# Varying an antibody against an FMN dependent NADH:quinone oxidoreductase

The target, an FMN dependent NADH:quinone oxidoreductase from Burkholderiaceae: MSKYLFIESSVRGEASASGQLAARLKAQVQAAGHVVATRDVGADPLPPLDGALLGALFSAADGRSAEQQAQADRVTALIDELQAADTVVIATGMYNFGVPAQLKTWFDYVLQAGRTFRYTADGPVGLVTGKHAIILAATGGIYSSGPAAAADFMVPHVKQMLAFIGITDVTVVRAEGLALGEASAQAGMAQALSVVETLQAA

The starting antibody Fv, numbered sequentially along each chain: VH: EVQLQQSGVELVRAGSSVKMSCKASGYDFTDFAMNWVKQRPGQGLEWIGYNEPKNGIPAYNEKFKGKTTLTVDKSSSTAYMQLRSLTSEDSAVYFCARNVNNLNIGGFDYWGQGTTLTVSS VL: DIQMTQIPSSLSASLGDRVSISCRASQDVFSFLNWYQQKPDGTIKLLIYFASLLLSGVPSRFSGSGSGTDYSLTISNLEQEDIATYFCQQSRYEPLTFGGGTKLEIK

Folding the sequences together gives this model.
Amino acid sequence: MSKYLFIESSVRGEASASGQLAARLKAQVQAAGHVVATRDVGADPLPPLDGALLGALFSAADGRSAEQQAQADRVTALIDELQAADTVVIATGMYNFGVPAQLKTWFDYVLQAGRTFRYTADGPVGLVTGKHAIILAATGGIYSSGPAAAADFMVPHVKQMLAFIGITDVTVVRAEGLALGEASAQAGMAQALSVVETLQAA
Amino acid sequence: EVQLQQSGVELVRAGSSVKMSCKASGYDFTDFAMNWVKQRPGQGLEWIGYNEPKNGIPAYNEKFKGKTTLTVDKSSSTAYMQLRSLTSEDSAVYFCARNVNNLNIGGFDYWGQGTTLTVSS
Amino acid sequence: DIQMTQIPSSLSASLGDRVSISCRASQDVFSFLNWYQQKPDGTIKLLIYFASLLLSGVPSRFSGSGSGTDYSLTISNLEQEDIATYFCQQSRYEPLTFGGGTKLEIK
């Protein structure tokens, strides 16, 4: 039995391609006897990280106001959730070539010095080790290869942020070509679902 | 009301090991990293490392890797430090100290009273 | 490792004086700089964190300032209970490192 944390980021809810991939994977891992937790930052977005939140995080715990304590608790709950998981699943679509704002805000909360990484004289070191990540990425175009590959700022950015906190064992599943006509969309989704079906067998 | 109560004085022979304790009360033990600090007579303070009680994962100052093991017991709200292969260089006062907040950044607001270790040859 | 240079190493002053202790880091520590007091009996407590924030319950005659690599602790209106050794500490980079200490005595 292992623990899966699903971070879902679609602003279009369960009808999205990334949401469909996540639903399939959840069903598979639950059927295999694993525990699933879901954090849907598309449906329930986090407040943007701002100066007030940073002030609350850096304050002595004994000196925080009730509001500052609530702000700090929100951040620490997300970090604890991530650290308790064996596998983190990031289900996302591409927005303007990049990471959706709601998903980026989740990363802003969980990338915290002292909890998920530390600074050393030789550079930063990730603290969230021994975990696997799965990126379920949905795109209208084809970004895995060909001329548009250099315009993918979503998957490389997610991988970089995961690596920064110490998660380097990453599997990427792509449902792509979803806006290139019905045949392309069906093939892209079928290919991605086929890959999802192999993940829990490993 | 936060208190860190450390175990008593240790008098040990060179080459042996010792395990000292730090019992926490007055706060949620799992929410704050527990740090350990060494002070030799007439010398400054050296940070040894910390343990994160929620997950039990330690971090060490490289100078003390191989010498120390940092563990926690959540059920008794107690942090432990084991020192091995003791030499006279290990004779010191050892403090446990709590991080000032639950993000493990900033200083250490509560300190134990210290455990004096004397290593004889 | 980040070297913390603390000046002076010892200080003798009169009751009611204003004294300052300097702490220099070998590189920018971004105000992750803390000040501790160690009483003669060996007990240690935090006075200042994040360069300038006074911990609850610490007398207002203690203040911290500075940024970048240069920080100071100031004690105004020195009192008998302030006889102690004072340490700065950077908490930006692991390993966390302390200054060499300043022993304060009342003459």

Every structure and effect described here is a computed prediction, not a measurement.

## The heavy-chain CDR-H3 loop and light-chain position 92

The interface after heavy-chain L103S/N104G is predicted to be less stable than that of the starting design, our first incumbent. Heavy-chain L103 rests against target L57, T76 and R115, while its neighbour N104 hydrogen-bonds to the target's G114 backbone. The smaller replacements only graze the surface, and heavy-chain E52 loses its salt bridge to target R115. Shrinking both residues may remove too much contact, though neither can be blamed individually.

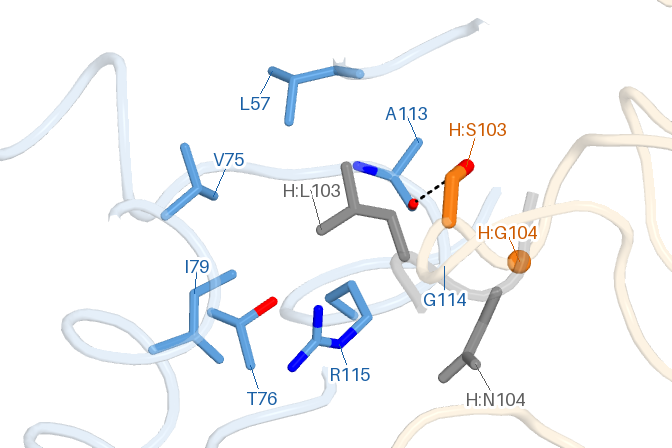
Heavy-chain L103S/N104G near target L57, T76, G114 and R115, with old side chains gray, new ones orange and target residues blue. Here and below, any dashes link polar atoms that lie close in one sampled model; a bond that most other predictions lack is treated as absent in the text.

Under light-chain R92L, predicted affinity holds about steady. Arginine and leucine both lie against target Y119, which suggests that this contact has little need for a positive charge. The starting design stays.

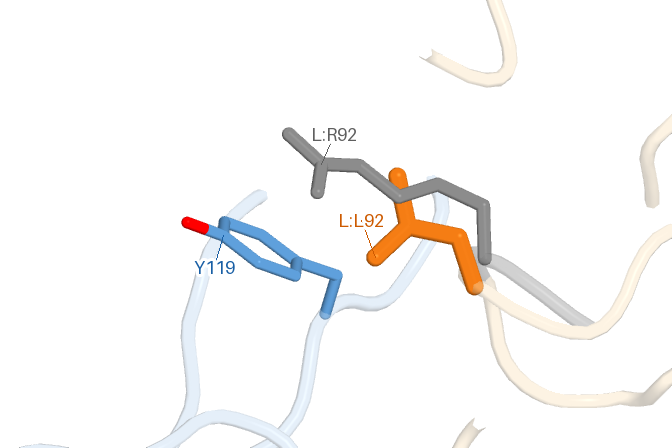
Light-chain R92L beside target Y119.

When heavy-chain N102E and light-chain R92L are introduced together, the modelled complex is about as tight as before. The glutamate turns a hydrogen bond with target R64 into a salt bridge, but gives up a backbone hydrogen bond with target R115 and sits near the like-charged target D73. The heavy-chain E52 salt bridge also disappears, as does packing between heavy-chain I105 and target F58. Gains and losses may cancel, and the pair is not kept.

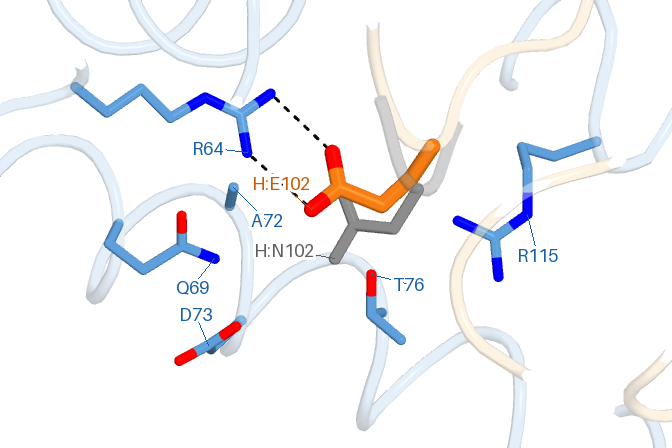
Heavy-chain N102E among target R64, Q69, D73, T76 and R115.

The bottom line on heavy-chain N102E alone is improved predicted binding. The glutamate again pairs with target R64, and despite the nearby D73 it now also hydrogen-bonds to target Q69 and lies against T76. Heavy-chain E52 keeps its salt bridge. An acid that reaches the arginine without costing that pairing plausibly explains the gain, though it is unclear why the distant light-chain R92L would mask it. This variant becomes the incumbent.

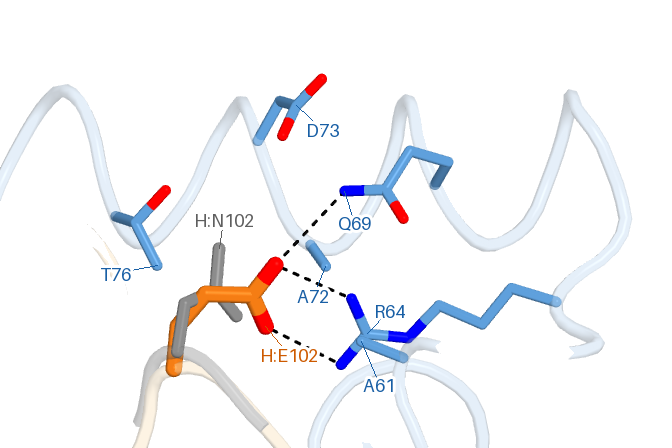
Heavy-chain N102E with target R64, Q69, D73 and T76.

With heavy-chain V100L/L103S, predicted binding comes out stronger than for the incumbent. Leucine at 100 preserves valine's contact with target A60 and its backbone hydrogen bond with A61. Serine at 103 trades nonpolar contact with target L57 and F58 for a hydrogen bond to the A113 backbone and contact with R115.

Nearby, heavy-chain N104 gains a backbone-to-backbone bond with target G114, and heavy-chain E102 leaves target Q69 and T76 to lie against R115. A better fit along this target loop may outweigh the loss of the heavy-chain E52 salt bridge. Neither change is tested alone, so they share the credit, and both join N102E in the new incumbent.

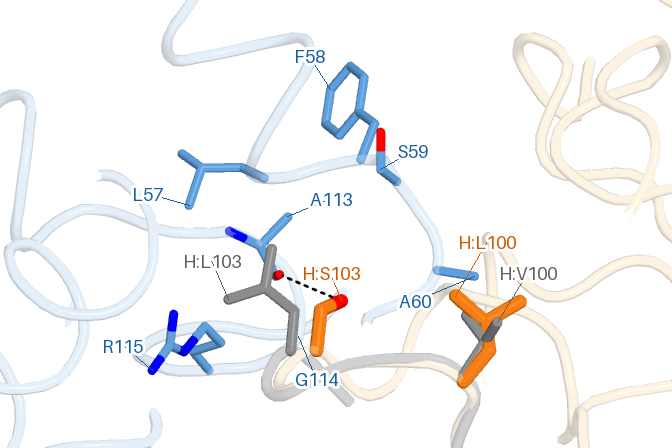
Heavy-chain V100L/L103S against target L57 to A60 and A113 to R115.

## CDR-H3 and light-chain CDR-L2

After heavy-chain I105T and light-chain L53N, the modelled interface is about as stable as before. Threonine, branched like isoleucine, maintains the contact with target A113, and neither residue at light-chain 53 touches the target consistently. Both sites seem to tolerate more polarity, but the changes are not adopted.

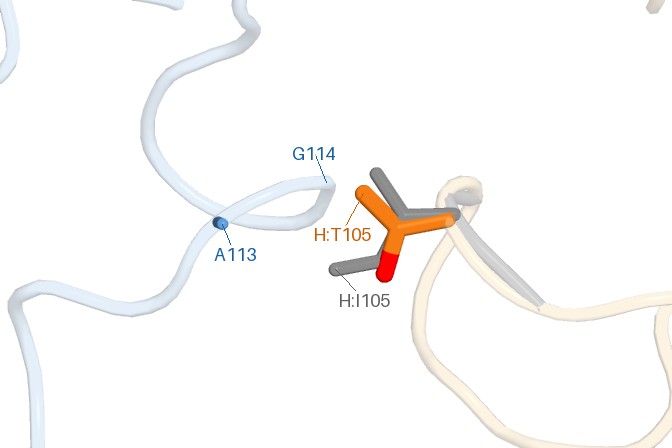
Heavy-chain I105T next to target A113 and G114.

Under heavy-chain E102Y/S103I, predicted affinity drops sharply. Tyrosine lacks the charge that pairs with target R64, and isoleucine lacks the hydroxyl that bonds to the target's A113 backbone. The variant has no reliable modelled placement, so its contacts are unknown, and an explanation based on lost polar partners or added bulk is only an inference. The incumbent stands.

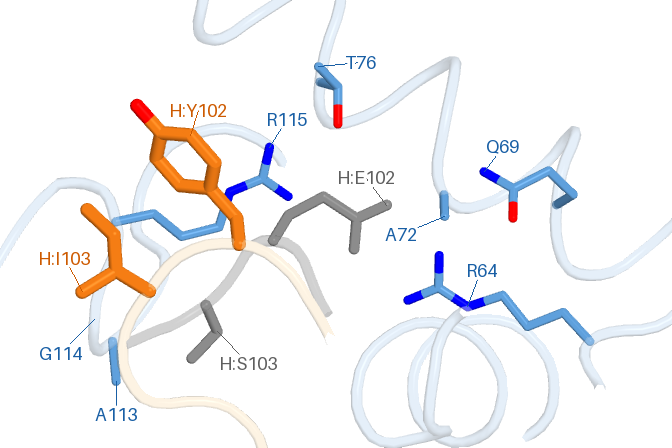
Heavy-chain E102Y/S103I laid onto the earlier design's pose, near target R64, T76, A113 and R115.

When light-chain L55Y is introduced, the predicted complex is essentially no tighter or weaker. Leucine only brushes target A60, whereas tyrosine settles against it. An alanine offers little surface to bury, which may be why the extra contact brings no benefit. The leucine stays.

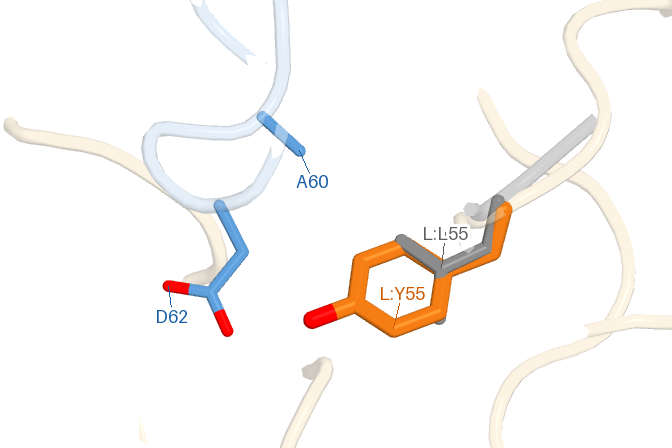
Light-chain L55Y near target A60 and D62.

## Heavy-chain CDR-H1 and the middle of CDR-H3

For heavy-chain F32Y/S103G, the predicted bottom line is poorer binding. The ring at 32 meets target A61 with or without a hydroxyl. Glycine at 103, however, loses the hydrogen bond to the target's A113 backbone and makes only glancing contact with A113, G114 and R115. That loss, perhaps with added loop flexibility, is the likelier cause, although it is not isolated. Both changes are dropped.

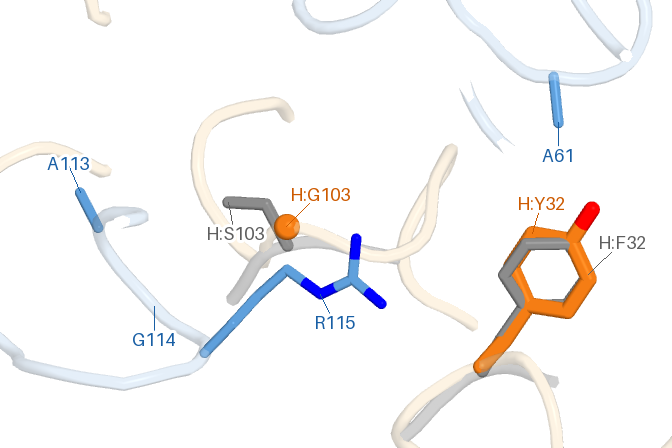
Heavy-chain F32Y/S103G with target A61, A113, G114 and R115.

With heavy-chain L100F/E102R, predicted binding comes out far weaker than for the incumbent. Phenylalanine keeps leucine's contacts and adds one with target S59. Arginine lies against target T76 and R115, but forfeits the R64 salt bridge and brings positive charge between two target arginines. Heavy-chain S103 also slips off target R115, and light-chain Y49 loses its hydrogen bond to the target's A60 backbone. Charge reversal is a plausible culprit, though the larger ring may contribute. Neither change survives.

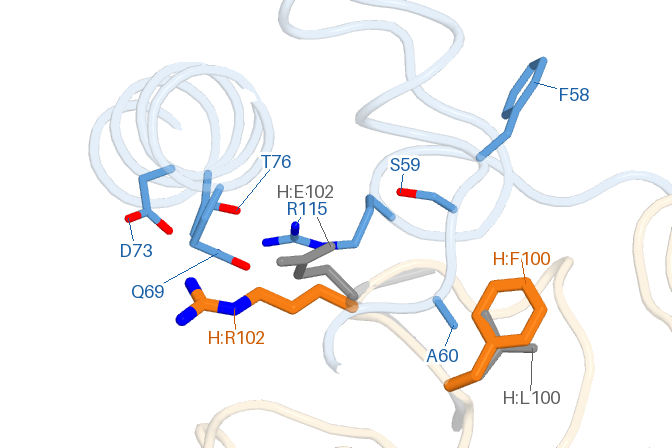
Heavy-chain L100F/E102R near target S59, A60, T76 and R115.

## Heavy-chain position 102 and its surroundings

The interface after heavy-chain E102D and light-chain R92M is predicted to be less stable. Methionine lies against target Y119 just as arginine does. Aspartate retains the salt bridge to target R64 and adds another to R115, plus a hydrogen bond to T76. These contacts do not explain the decline, and the incumbent remains.

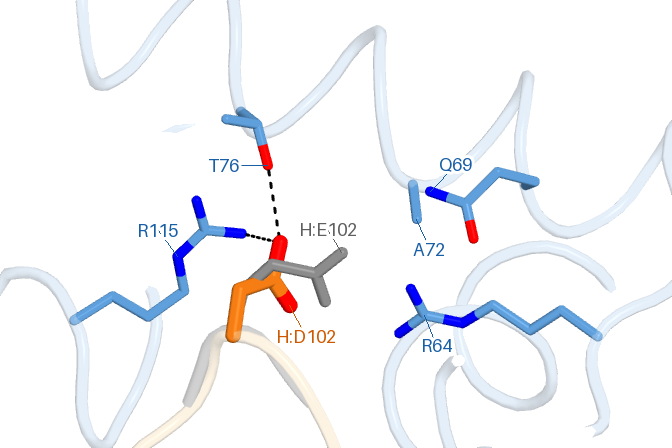
Heavy-chain E102D among target R64, Q69, T76 and R115.

Under heavy-chain E102D alone, predicted affinity also goes down, so this change is enough to cause a loss. Aspartate again engages target R64, R115 and T76, and adds a backbone hydrogen bond with R115. Heavy-chain K54 now sits near that like-charged arginine. Perhaps the shorter acid reaches its partners only by pulling the loop into a less favorable position. Extra polar contacts need not mean a better design, and the glutamate stays.

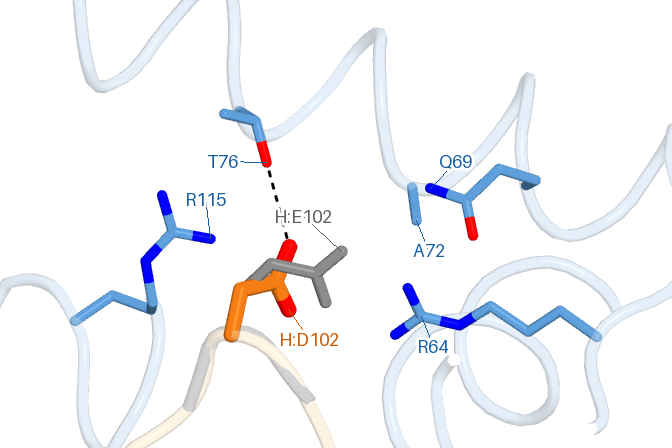
Heavy-chain E102D with target R64, A72, T76 and R115.

When heavy-chain L100P/S103P is introduced, the complex is predicted to be much weaker, with no dependable binding pose. In the incumbent, these positions hydrogen-bond to the target backbone at A61 and A113. Proline has neither a backbone NH nor a hydroxyl, and it restricts backbone geometry, so two of them could well distort the loop. The pair is discarded.

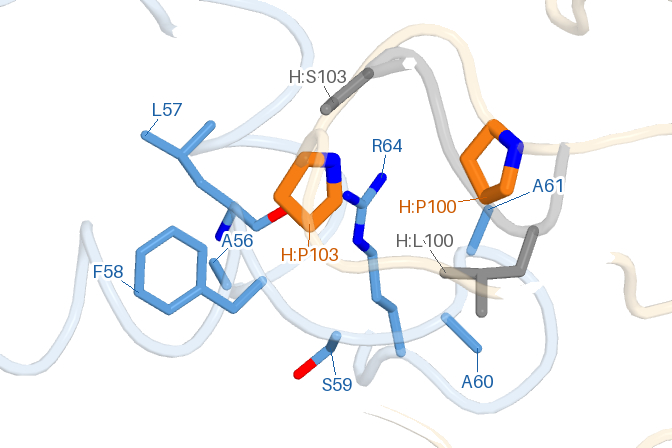
Heavy-chain L100P/S103P laid onto the earlier design's pose, beside target L57 to A61 and R64.

## Light-chain contacts along the target's loop and strand

The bottom line on light-chain Y49F/E94R is poorer predicted binding. Without its hydroxyl, framework residue 49 still touches target A60 but loses the hydrogen bond to its backbone, along with contact to S59. At light-chain 94, a salt bridge with target R118 becomes an encounter between positive charges. The backbone bond to target Y119 persists, and light-chain S91 gains one with R118, apparently without compensating. Either change could be responsible, and neither is kept.

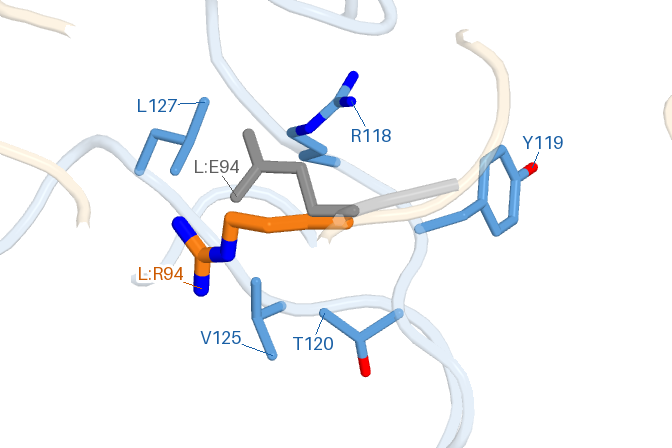
Light-chain E94R near target R118, Y119 and T120.

With light-chain F50Y, predicted binding comes out about equal to the incumbent's. Both rings rest against target F58 and the hydroxyl finds no target partner, so the shared aromatic surface probably does the work. The phenylalanine is retained.

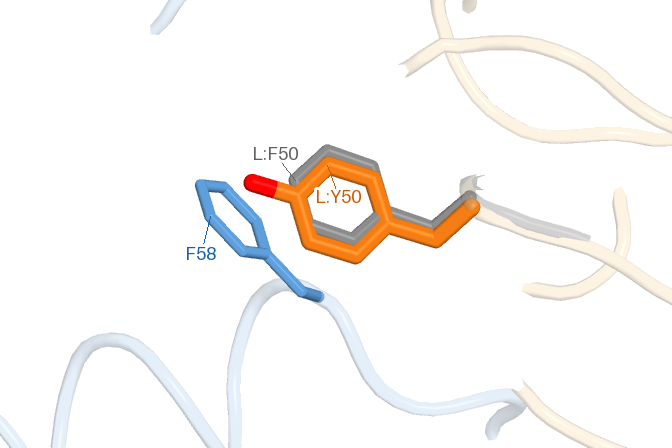
Light-chain F50Y against target F58.

## Heavy-chain positions 104, 32 and 102

After heavy-chain N104S, the modelled interface is about as stable as before. Serine reproduces asparagine's packing and hydrogen bonding with target G114, and heavy-chain I105 picks up contact with the same glycine. Either small polar residue seems adequate here, and the incumbent is unchanged.

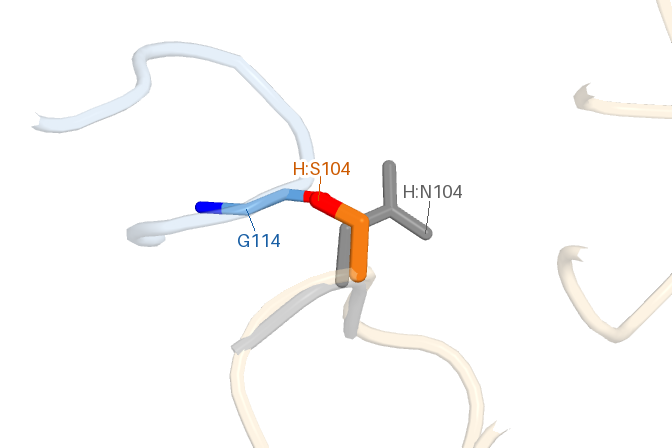
Heavy-chain N104S at target G114.

Under heavy-chain F32N/E102Y, predicted affinity falls steeply, and the antibody cannot be placed on the target with confidence. The changes remove the ring that covers target A61 and the acid that pairs with target R64. Both variants carrying heavy-chain Y102 fare very poorly, which casts suspicion on it, but each includes a second change. This pair is also dropped.

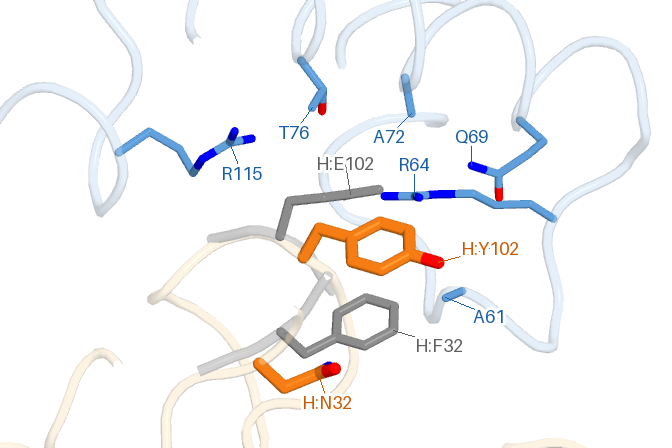
Heavy-chain F32N/E102Y near target A61, R64, T76 and R115.

## The overall best design

The best design carries heavy-chain V100L/N102E/L103S with the original light chain. It is predicted to bind better than the start, and its interface is modelled with confidence.

Its sequence: VH: EVQLQQSGVELVRAGSSVKMSCKASGYDFTDFAMNWVKQRPGQGLEWIGYNEPKNGIPAYNEKFKGKTTLTVDKSSSTAYMQLRSLTSEDSAVYFCARNLNESNIGGFDYWGQGTTLTVSS VL: DIQMTQIPSSLSASLGDRVSISCRASQDVFSFLNWYQQKPDGTIKLLIYFASLLLSGVPSRFSGSGSGTDYSLTISNLEQEDIATYFCQQSRYEPLTFGGGTKLEIK

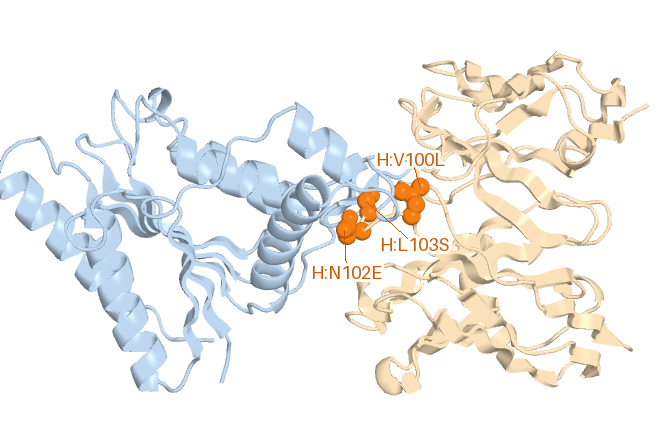
The whole final complex, with the target pale blue, the antibody pale orange and the side chains that differ from the start as orange spheres.

## What this target wants from a binder

The predictions favor a CDR-H3 that combines a well-placed acid with hydrogen bonds to the target's loop backbones. The clearest preference is glutamate at heavy-chain 102, facing target R64, where it outperforms both asparagine and aspartate. Heavy-chain L100 against target A60 and S103 bonded to target A113 are favored as a pair, alongside asparagine or serine at heavy-chain 104 for target G114.

Around this core, the favored design keeps aromatic rings at heavy-chain 32 and light-chain 50, against target A61 and F58. It also keeps light-chain Y49 bonded to the target's A60 backbone and light-chain E94 paired with target R118. Heavy-chain K54 and R98 form salt bridges with target D80 and D62, and heavy-chain N101 bonds to the target backbone at L57 and S59, but these positions are never varied. Light-chain 53, 55 and 92 and heavy-chain 105 appear more tolerant, with no predicted gain from the replacements tried.

The predictions argue against positive charge facing the target's arginines, bulky residues at heavy-chain 102 and 103 together, glycine at 103 or 104, and proline at 100 and 103. Those warnings all come from combined changes, so they are less certain than the preference for glutamate at heavy-chain 102.